A minibinder against a Monosporascus Y3-like protein

The surface covered by this binder is a stretch of β-sheet and its neighboring loops on the glycan binding protein Y3-like domain-containing protein from an unclassified Monosporascus. It offers accessible backbone, small nonpolar side chains and several charged groups.

The target sequence: MHTSFLVIVTAASSVLGGCFSGGENWATQKAIALSKAQDVCNNKYSKATFGSGQALGACYALDSDKQVDFVLEYIGGDTRTISAAECYDGFQKEINGCDHGGSTAYTNWKYTADPNAGACAPN

The starting binder, 87 residues long: VNYELAETEEEKLEIWRELKKAGVFNAKEDEKEKDFDFDKLRRLISRLSKEDLQSLYTVARYAMKGAEKYPNAQRFLKMILDLILEQ

Predicted starting complex, target first:
Amino acid sequence: MHTSFLVIVTAASSVLGGCFSGGENWATQKAIALSKAQDVCNNKYSKATFGSGQALGACYALDSDKQVDFVLEYIGGDTRTISAAECYDGFQKEINGCDHGGSTAYTNWKYTADPNAGACAPN
Amino acid sequence: VNYELAETEEEKLEIWRELKKAGVFNAKEDEKEKDFDFDKLRRLISRLSKEDLQSLYTVARYAMKGAEKYPNAQRFLKMILDLILEQ
């Protein structure tokens, strides 16, 4: 068992706060991305209990040749759950406010909505 | 290999804690993952359901974007992604 932790996950998450400046954009697909954000919040993230520093991810197909990654990280201590409404509000800000998606940390939660080319993996 | 899948939330949380100690979800300012316990990581990952593997894959793929300037972190994350795809 390694006791060492990689800097990369925390540093990447912390440094990238706000909108991504490059990469895939939503184009005309914000509405479907918002629908998928509601889906992940209703059916997955609001049903989970997060440990300290735990992140969960999900990938959803958008229209042709695009997909969206939703990553939700609990950045507080102990364990915590999230309501579907709080979950959705965090993701919709990264979709509506950021043309290439974004990643923003708040007091307890870090929300990432990241459009990418291609299909979800693994199947 | 047929490992027993984690079925309870307690088992899943313990797997997460072990992966976190290995550096999958949480980074510290220790940039040297000089010795990965590859067999232990494979055992932990093999206990995840397909849904949990998809979750881990998505998290690790995002972390890879943030590791652009950290070659040791990129190598570790690529190993994690490869382990997930082997399942």

All structures and changes in binding described here were computed, and none was measured.

At the start, the binder's fourth helix lay across the sheet. Its T58 and V59 covered the target strand from A55 to A58, while its R61 and the nearby loop residue K65 formed salt bridges with target D69 and D114. The first and fifth helices met the flanking loops.

The first variant combined Y3V, A6V, Y62A and L83A. Of the old residues only Y62, in the fourth helix, engaged the target, resting against F20 and T112 and hydrogen bonding to S103. Predicted binding was about unchanged. The alanine just grazed target V71 and T112, and in a shifted pose binder V59 reached V71 and binder K65 reached F20, possibly offsetting the missing ring.

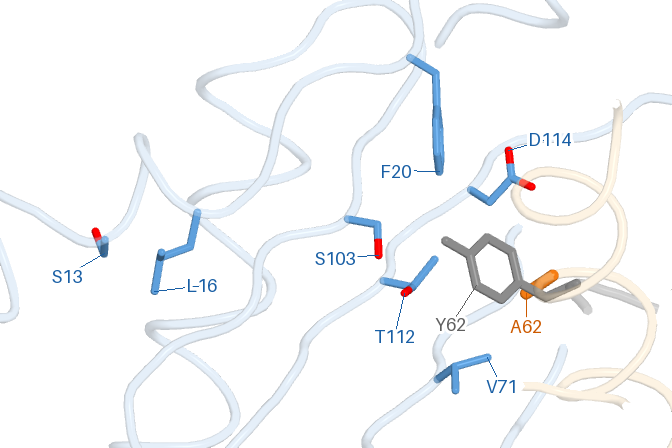
Y62A near target F20, V71, S103 and T112, with the old side chain gray, the new one orange and target residues blue. The close-ups each come from a single predicted structure, whose polar contacts are dashed; only those that persist from model to model count as bonds in the text.

Y57F removed the hydroxyl from a fourth-helix ring lying against target A121 and P122. It scored level with the start, which remained the current lead. The pose shifted, but phenylalanine kept both partners, suggesting that the hydroxyl was dispensable.

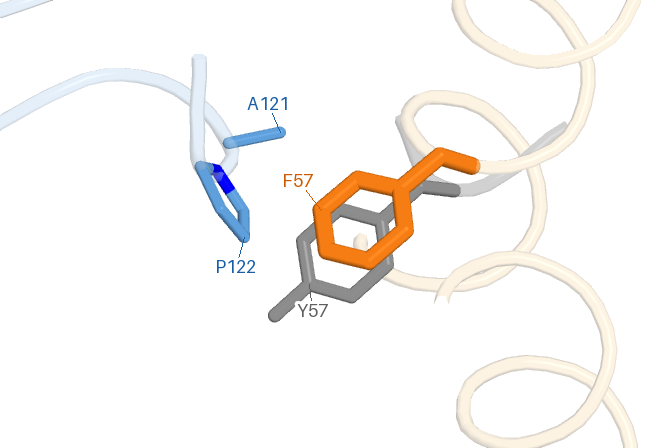
Y57F beside target A121 and P122.

G23M, S55Y and I84Y came together. Binder G23 had no steady partner, S55 hydrogen bonded to the backbone of target G57, and I84 brushed target P122. Predicted binding was far weaker. Y55 lay against target K44, L56 and G57 without the hydrogen bond, Y84 met P122, and the binder moved. A bulky ring may not suit so close an approach to the strand, though its effect was not isolated.

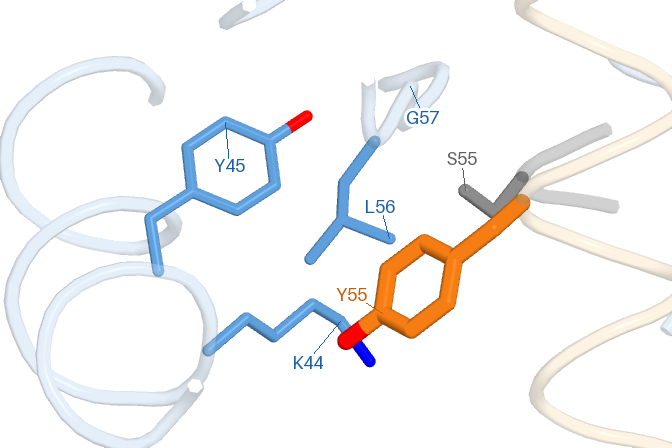
S55Y among target K44, Y45, L56 and G57.

Y57F returned alongside L41I and L81A, whose leucines, in the third and fifth helices, had no lasting target contact. This variant scored above the start and became the current lead. In an adjusted pose, A81 settled against target P122, F57 kept A121, and binder L13 and K20 gained contacts with target Q54 and the G53 backbone. Since Y57F alone was neutral, the gain probably involved the other substitutions, perhaps because alanine let the fifth helix approach the proline.

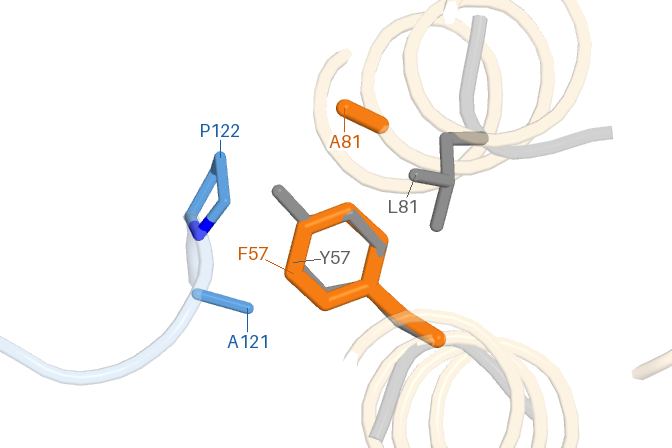
Y57F and L81A beside target A121 and P122.

Y62G deleted the side chain that touched target F20, S103 and T112. By the model, binding was about as likely as before. Glycine found no steady partner, which implied that the tyrosine gave little net benefit despite its contacts.

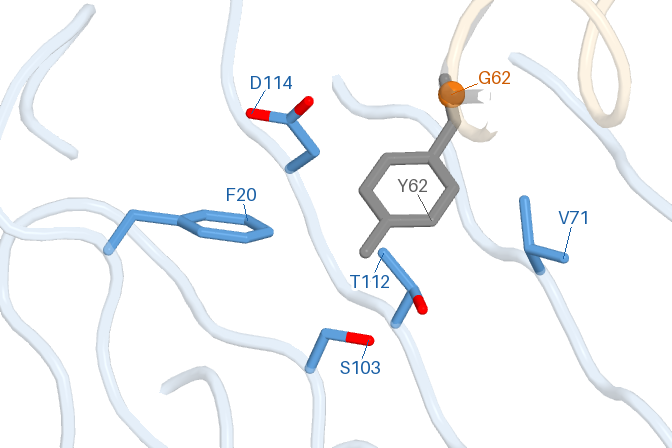
Y62G with target F20, V71, S103, T112 and D114.

F57W enlarged the ring resting on target A121. The variant scored alongside the current lead and was not kept. Tryptophan hydrogen bonded to the A121 backbone and covered P122, but binder K20 lost its bond to target G53 amid other rearrangements, so gains and losses may have canceled.

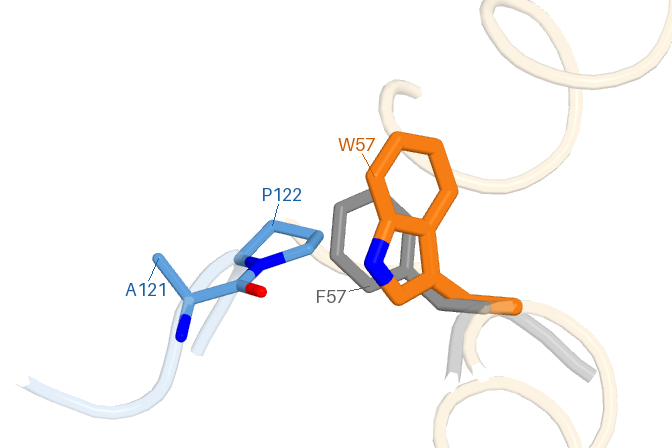
F57W beside target A121 and P122.

Y62V put a short, branched side chain in place of the ring contacting target F20, S103 and T112. Predicted binding was stronger, and the substitution was carried forward. Valine fitted against target D69, V71 and T112, while binder V59 gained V71 and binder K65 gained F20. It apparently filled a space that glycine and alanine left open and tyrosine suited less well.

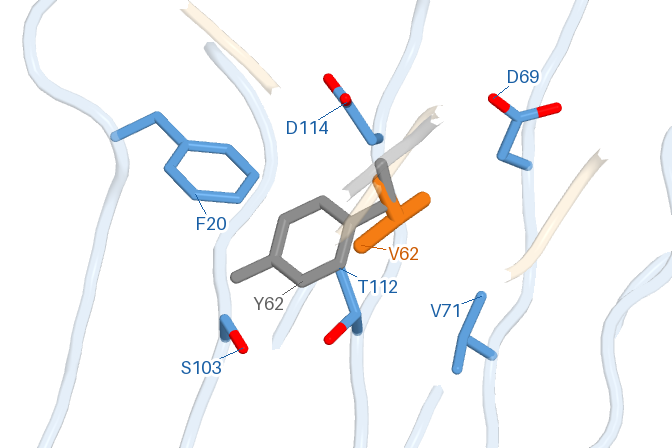
Y62V with target F20, D69, V71 and T112.

T58I replaced a threonine lying over target G57, A58 and D69. It made no appreciable difference to predicted binding. Isoleucine retained those neighbors and added target C59, suggesting that a β-branched shape served with or without a hydroxyl. The current lead kept threonine.

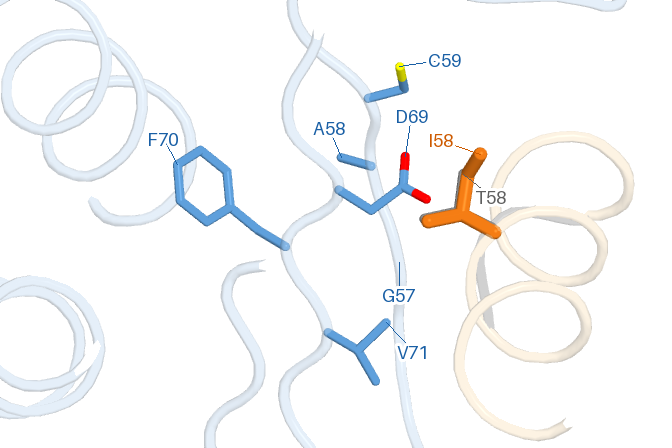
T58I over target G57, A58, C59 and D69.

R61D, V62N, A81I and L85F altered the salt bridge to target D69, the valine beside target V71, and fifth-helix residues on target P122. The variant scored far below the current lead and could not be placed reliably on the target. Aspartate facing D69 would be expected to repel it, but any of the substitutions could have contributed.

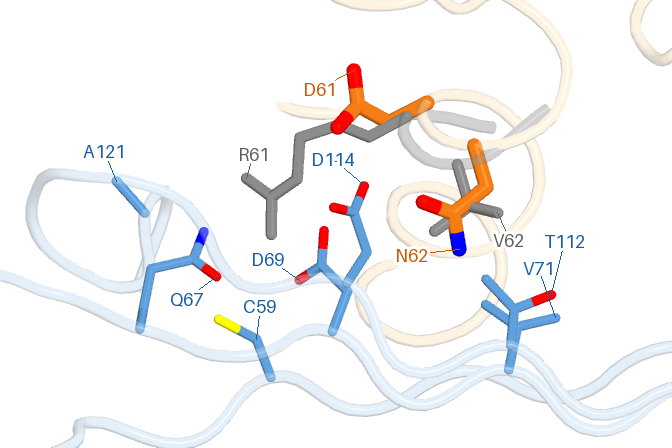
V62N and R61D near target D69, V71 and T112, with the variant overlaid on the earlier design's pose.

F57W was tried again, now with V62 present and the phenylalanine resting on target P122. Predicted binding held steady, and F57 stayed. The indole spanned target A121 and P122 while binder V62 lost touch with D69, so extra ring area seemed to bring no net advantage.

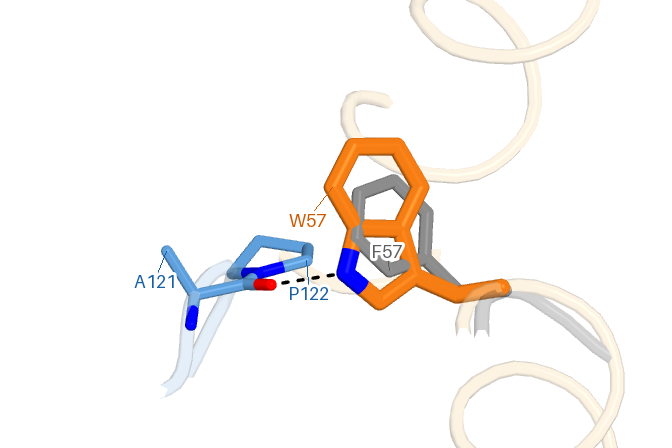
F57W with target A121 and P122.

T58F, V59F, K65Y and I84Y introduced aromatic rings. Binder T58 and V59 had covered the central strands, K65 had met target F20 and D114, and I84 had leaned on P122. The model judged this variant much less likely to bind and gave it no dependable position. Crowding over the sheet and loss of the salt bridge were plausible causes.

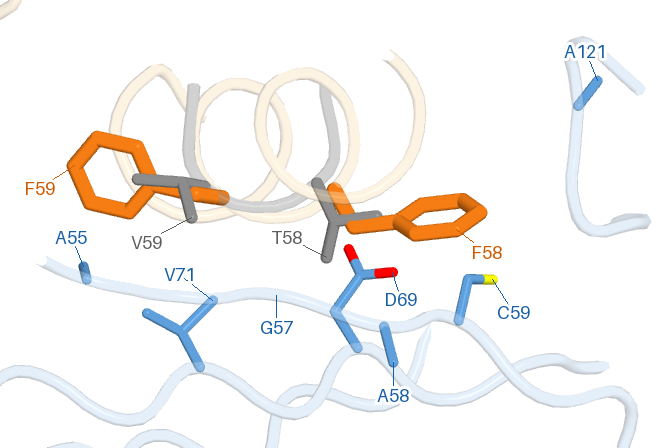
T58F and V59F near target A55, G57, D69 and V71, superimposed on the earlier design's pose.

E51R, R61I and K65I replaced the binder's salt-bridge partners for target K44, D69 and D114, respectively. Predicted binding fell sharply, and no trustworthy complex emerged. Charge pairing probably mattered as a whole, since the substitutions would set arginine near a lysine and leave the aspartates without countercharges.

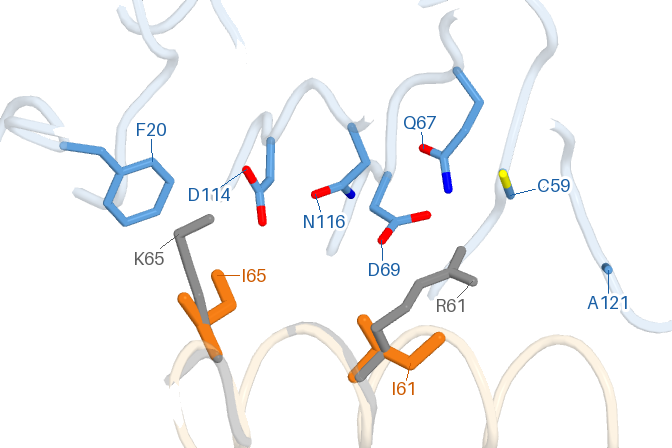
K65I and R61I near target F20, D69 and D114, superimposed on the earlier design's pose.

L85V shortened a fifth-helix side chain that rested on target P122. The variant roughly matched the current lead without replacing it. Valine only skimmed target P122 and N123, so close packing from this position appeared optional.

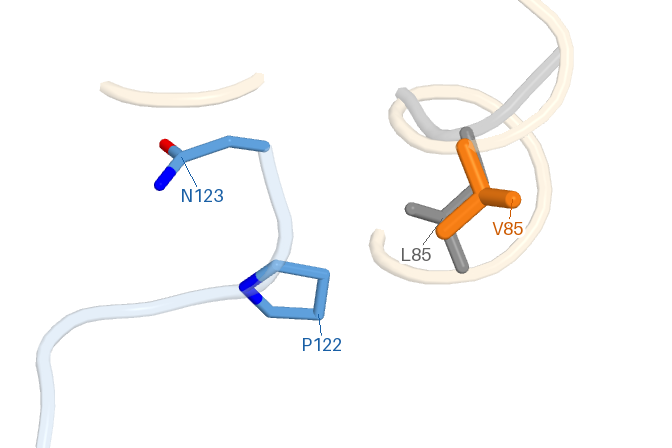
L85V beside target P122 and N123.

F57M, V59S, R61N and K65H changed the ring on target P122, the valine on target A55, L56 and V71, and the partners of target D69 and D114. The result scored far below the current lead. S59 hydrogen bonded to the target's G57 backbone and H65 stayed against F20, but M57 merely grazed A121 and the salt bridges to the aspartates were gone. The new bond seemingly could not repay the lost packing and charge pairing.

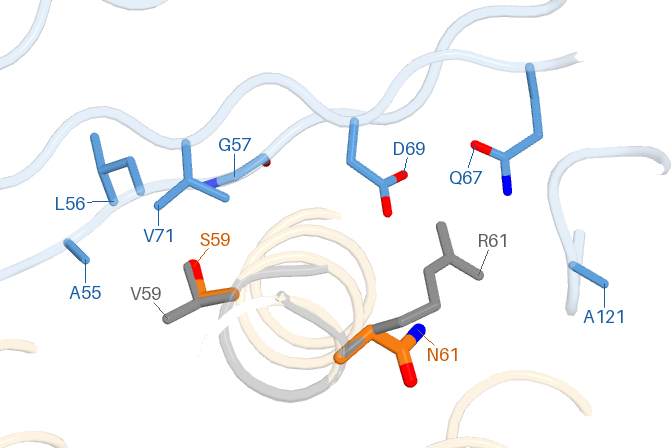
V59S and R61N with target A55, L56, G57, D69 and V71.

K32L, R42E, M64L and L77R, spread from the second helix to the fifth, replaced residues with no persistent target contact. By the model this variant was more likely to bind, and it became the current lead. The new residues made no steady contact either, so the interface did not explain the gain.

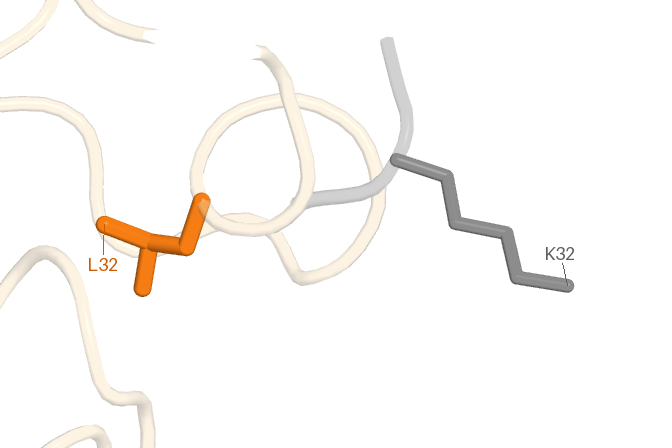
K32L, with the old binder overlaid on the new pose and no target residue near enough to draw.

W16R replaced a first-helix tryptophan that covered target Q54 and A55 and hydrogen bonded to the G53 backbone. Predicted binding was weaker. Arginine bonded to the A55 backbone instead but did not reproduce the packing, which suggested that the broad indole face mattered.

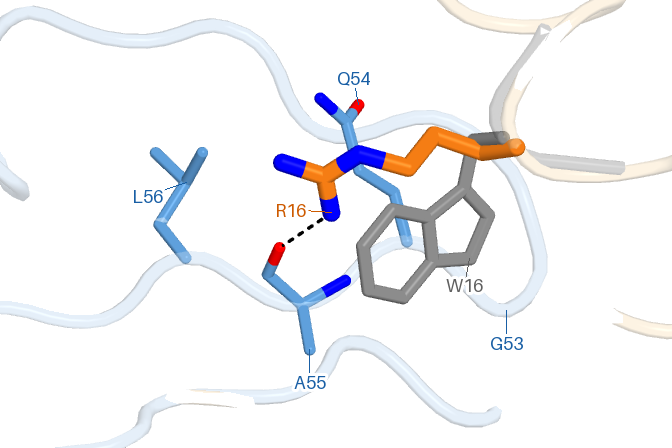
W16R with target G53, Q54, A55 and L56.

K50N, S55I, R61A and A81L changed residues that had, respectively, bonded to the backbones of target N123 and G57, paired with D69 and rested on P122. This variant scored below the current lead. I55 lay against target L56, while the other new side chains made only glancing contact. Lost polar interactions were a likely cause, although the share of each substitution was unknown.

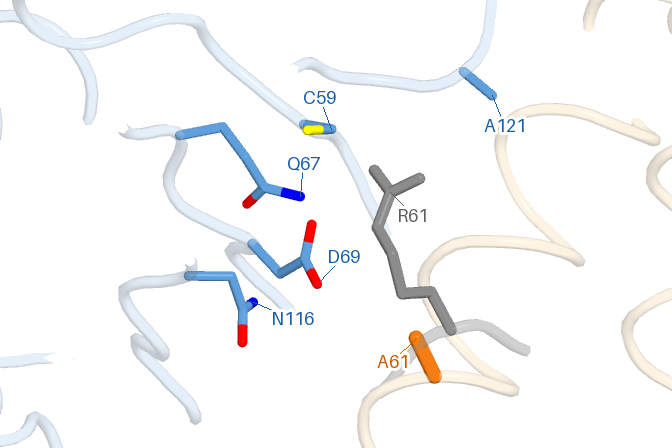
R61A with target C59, Q67, D69, N116 and A121.

The best design overall carried K32L, L41I, R42E, Y57F, Y62V, M64L, L77R and L81A. It scored far above the start, and its interface was predicted with confidence.

Its sequence: VNYELAETEEEKLEIWRELKKAGVFNAKEDELEKDFDFDKIERLISRLSKEDLQSLFTVARVALKGAEKYPNAQRFRKMIADLILEQ

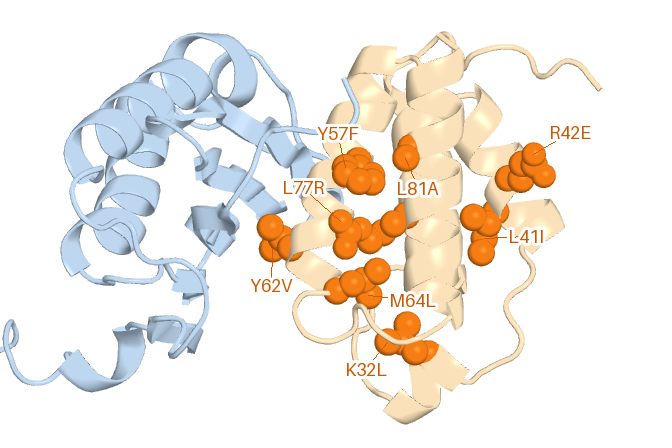
The final complex, with the target pale blue, the binder pale orange and side chains differing from the start as orange spheres.

The predictions favored a binder with compact side chains against the sheet: serine at 55 to bond with the target's G57 backbone, threonine or isoleucine at 58, and valines at 59 and 62 around target V71. Of these, valine at 62 had the most direct support. Positive residues at binder positions 61 and 65 complemented target D69 and D114, though they were only changed in combinations. On one flank the model preferred tryptophan to arginine at 16, over target Q54 and A55. On the other, target A121 and P122 accepted tyrosine, phenylalanine or tryptophan at 57, with a small residue at 81 in the better designs. The combinations to avoid, by these predictions, put bulky rings at 55, 58 or 59, or stripped the positive charges facing the target's aspartates.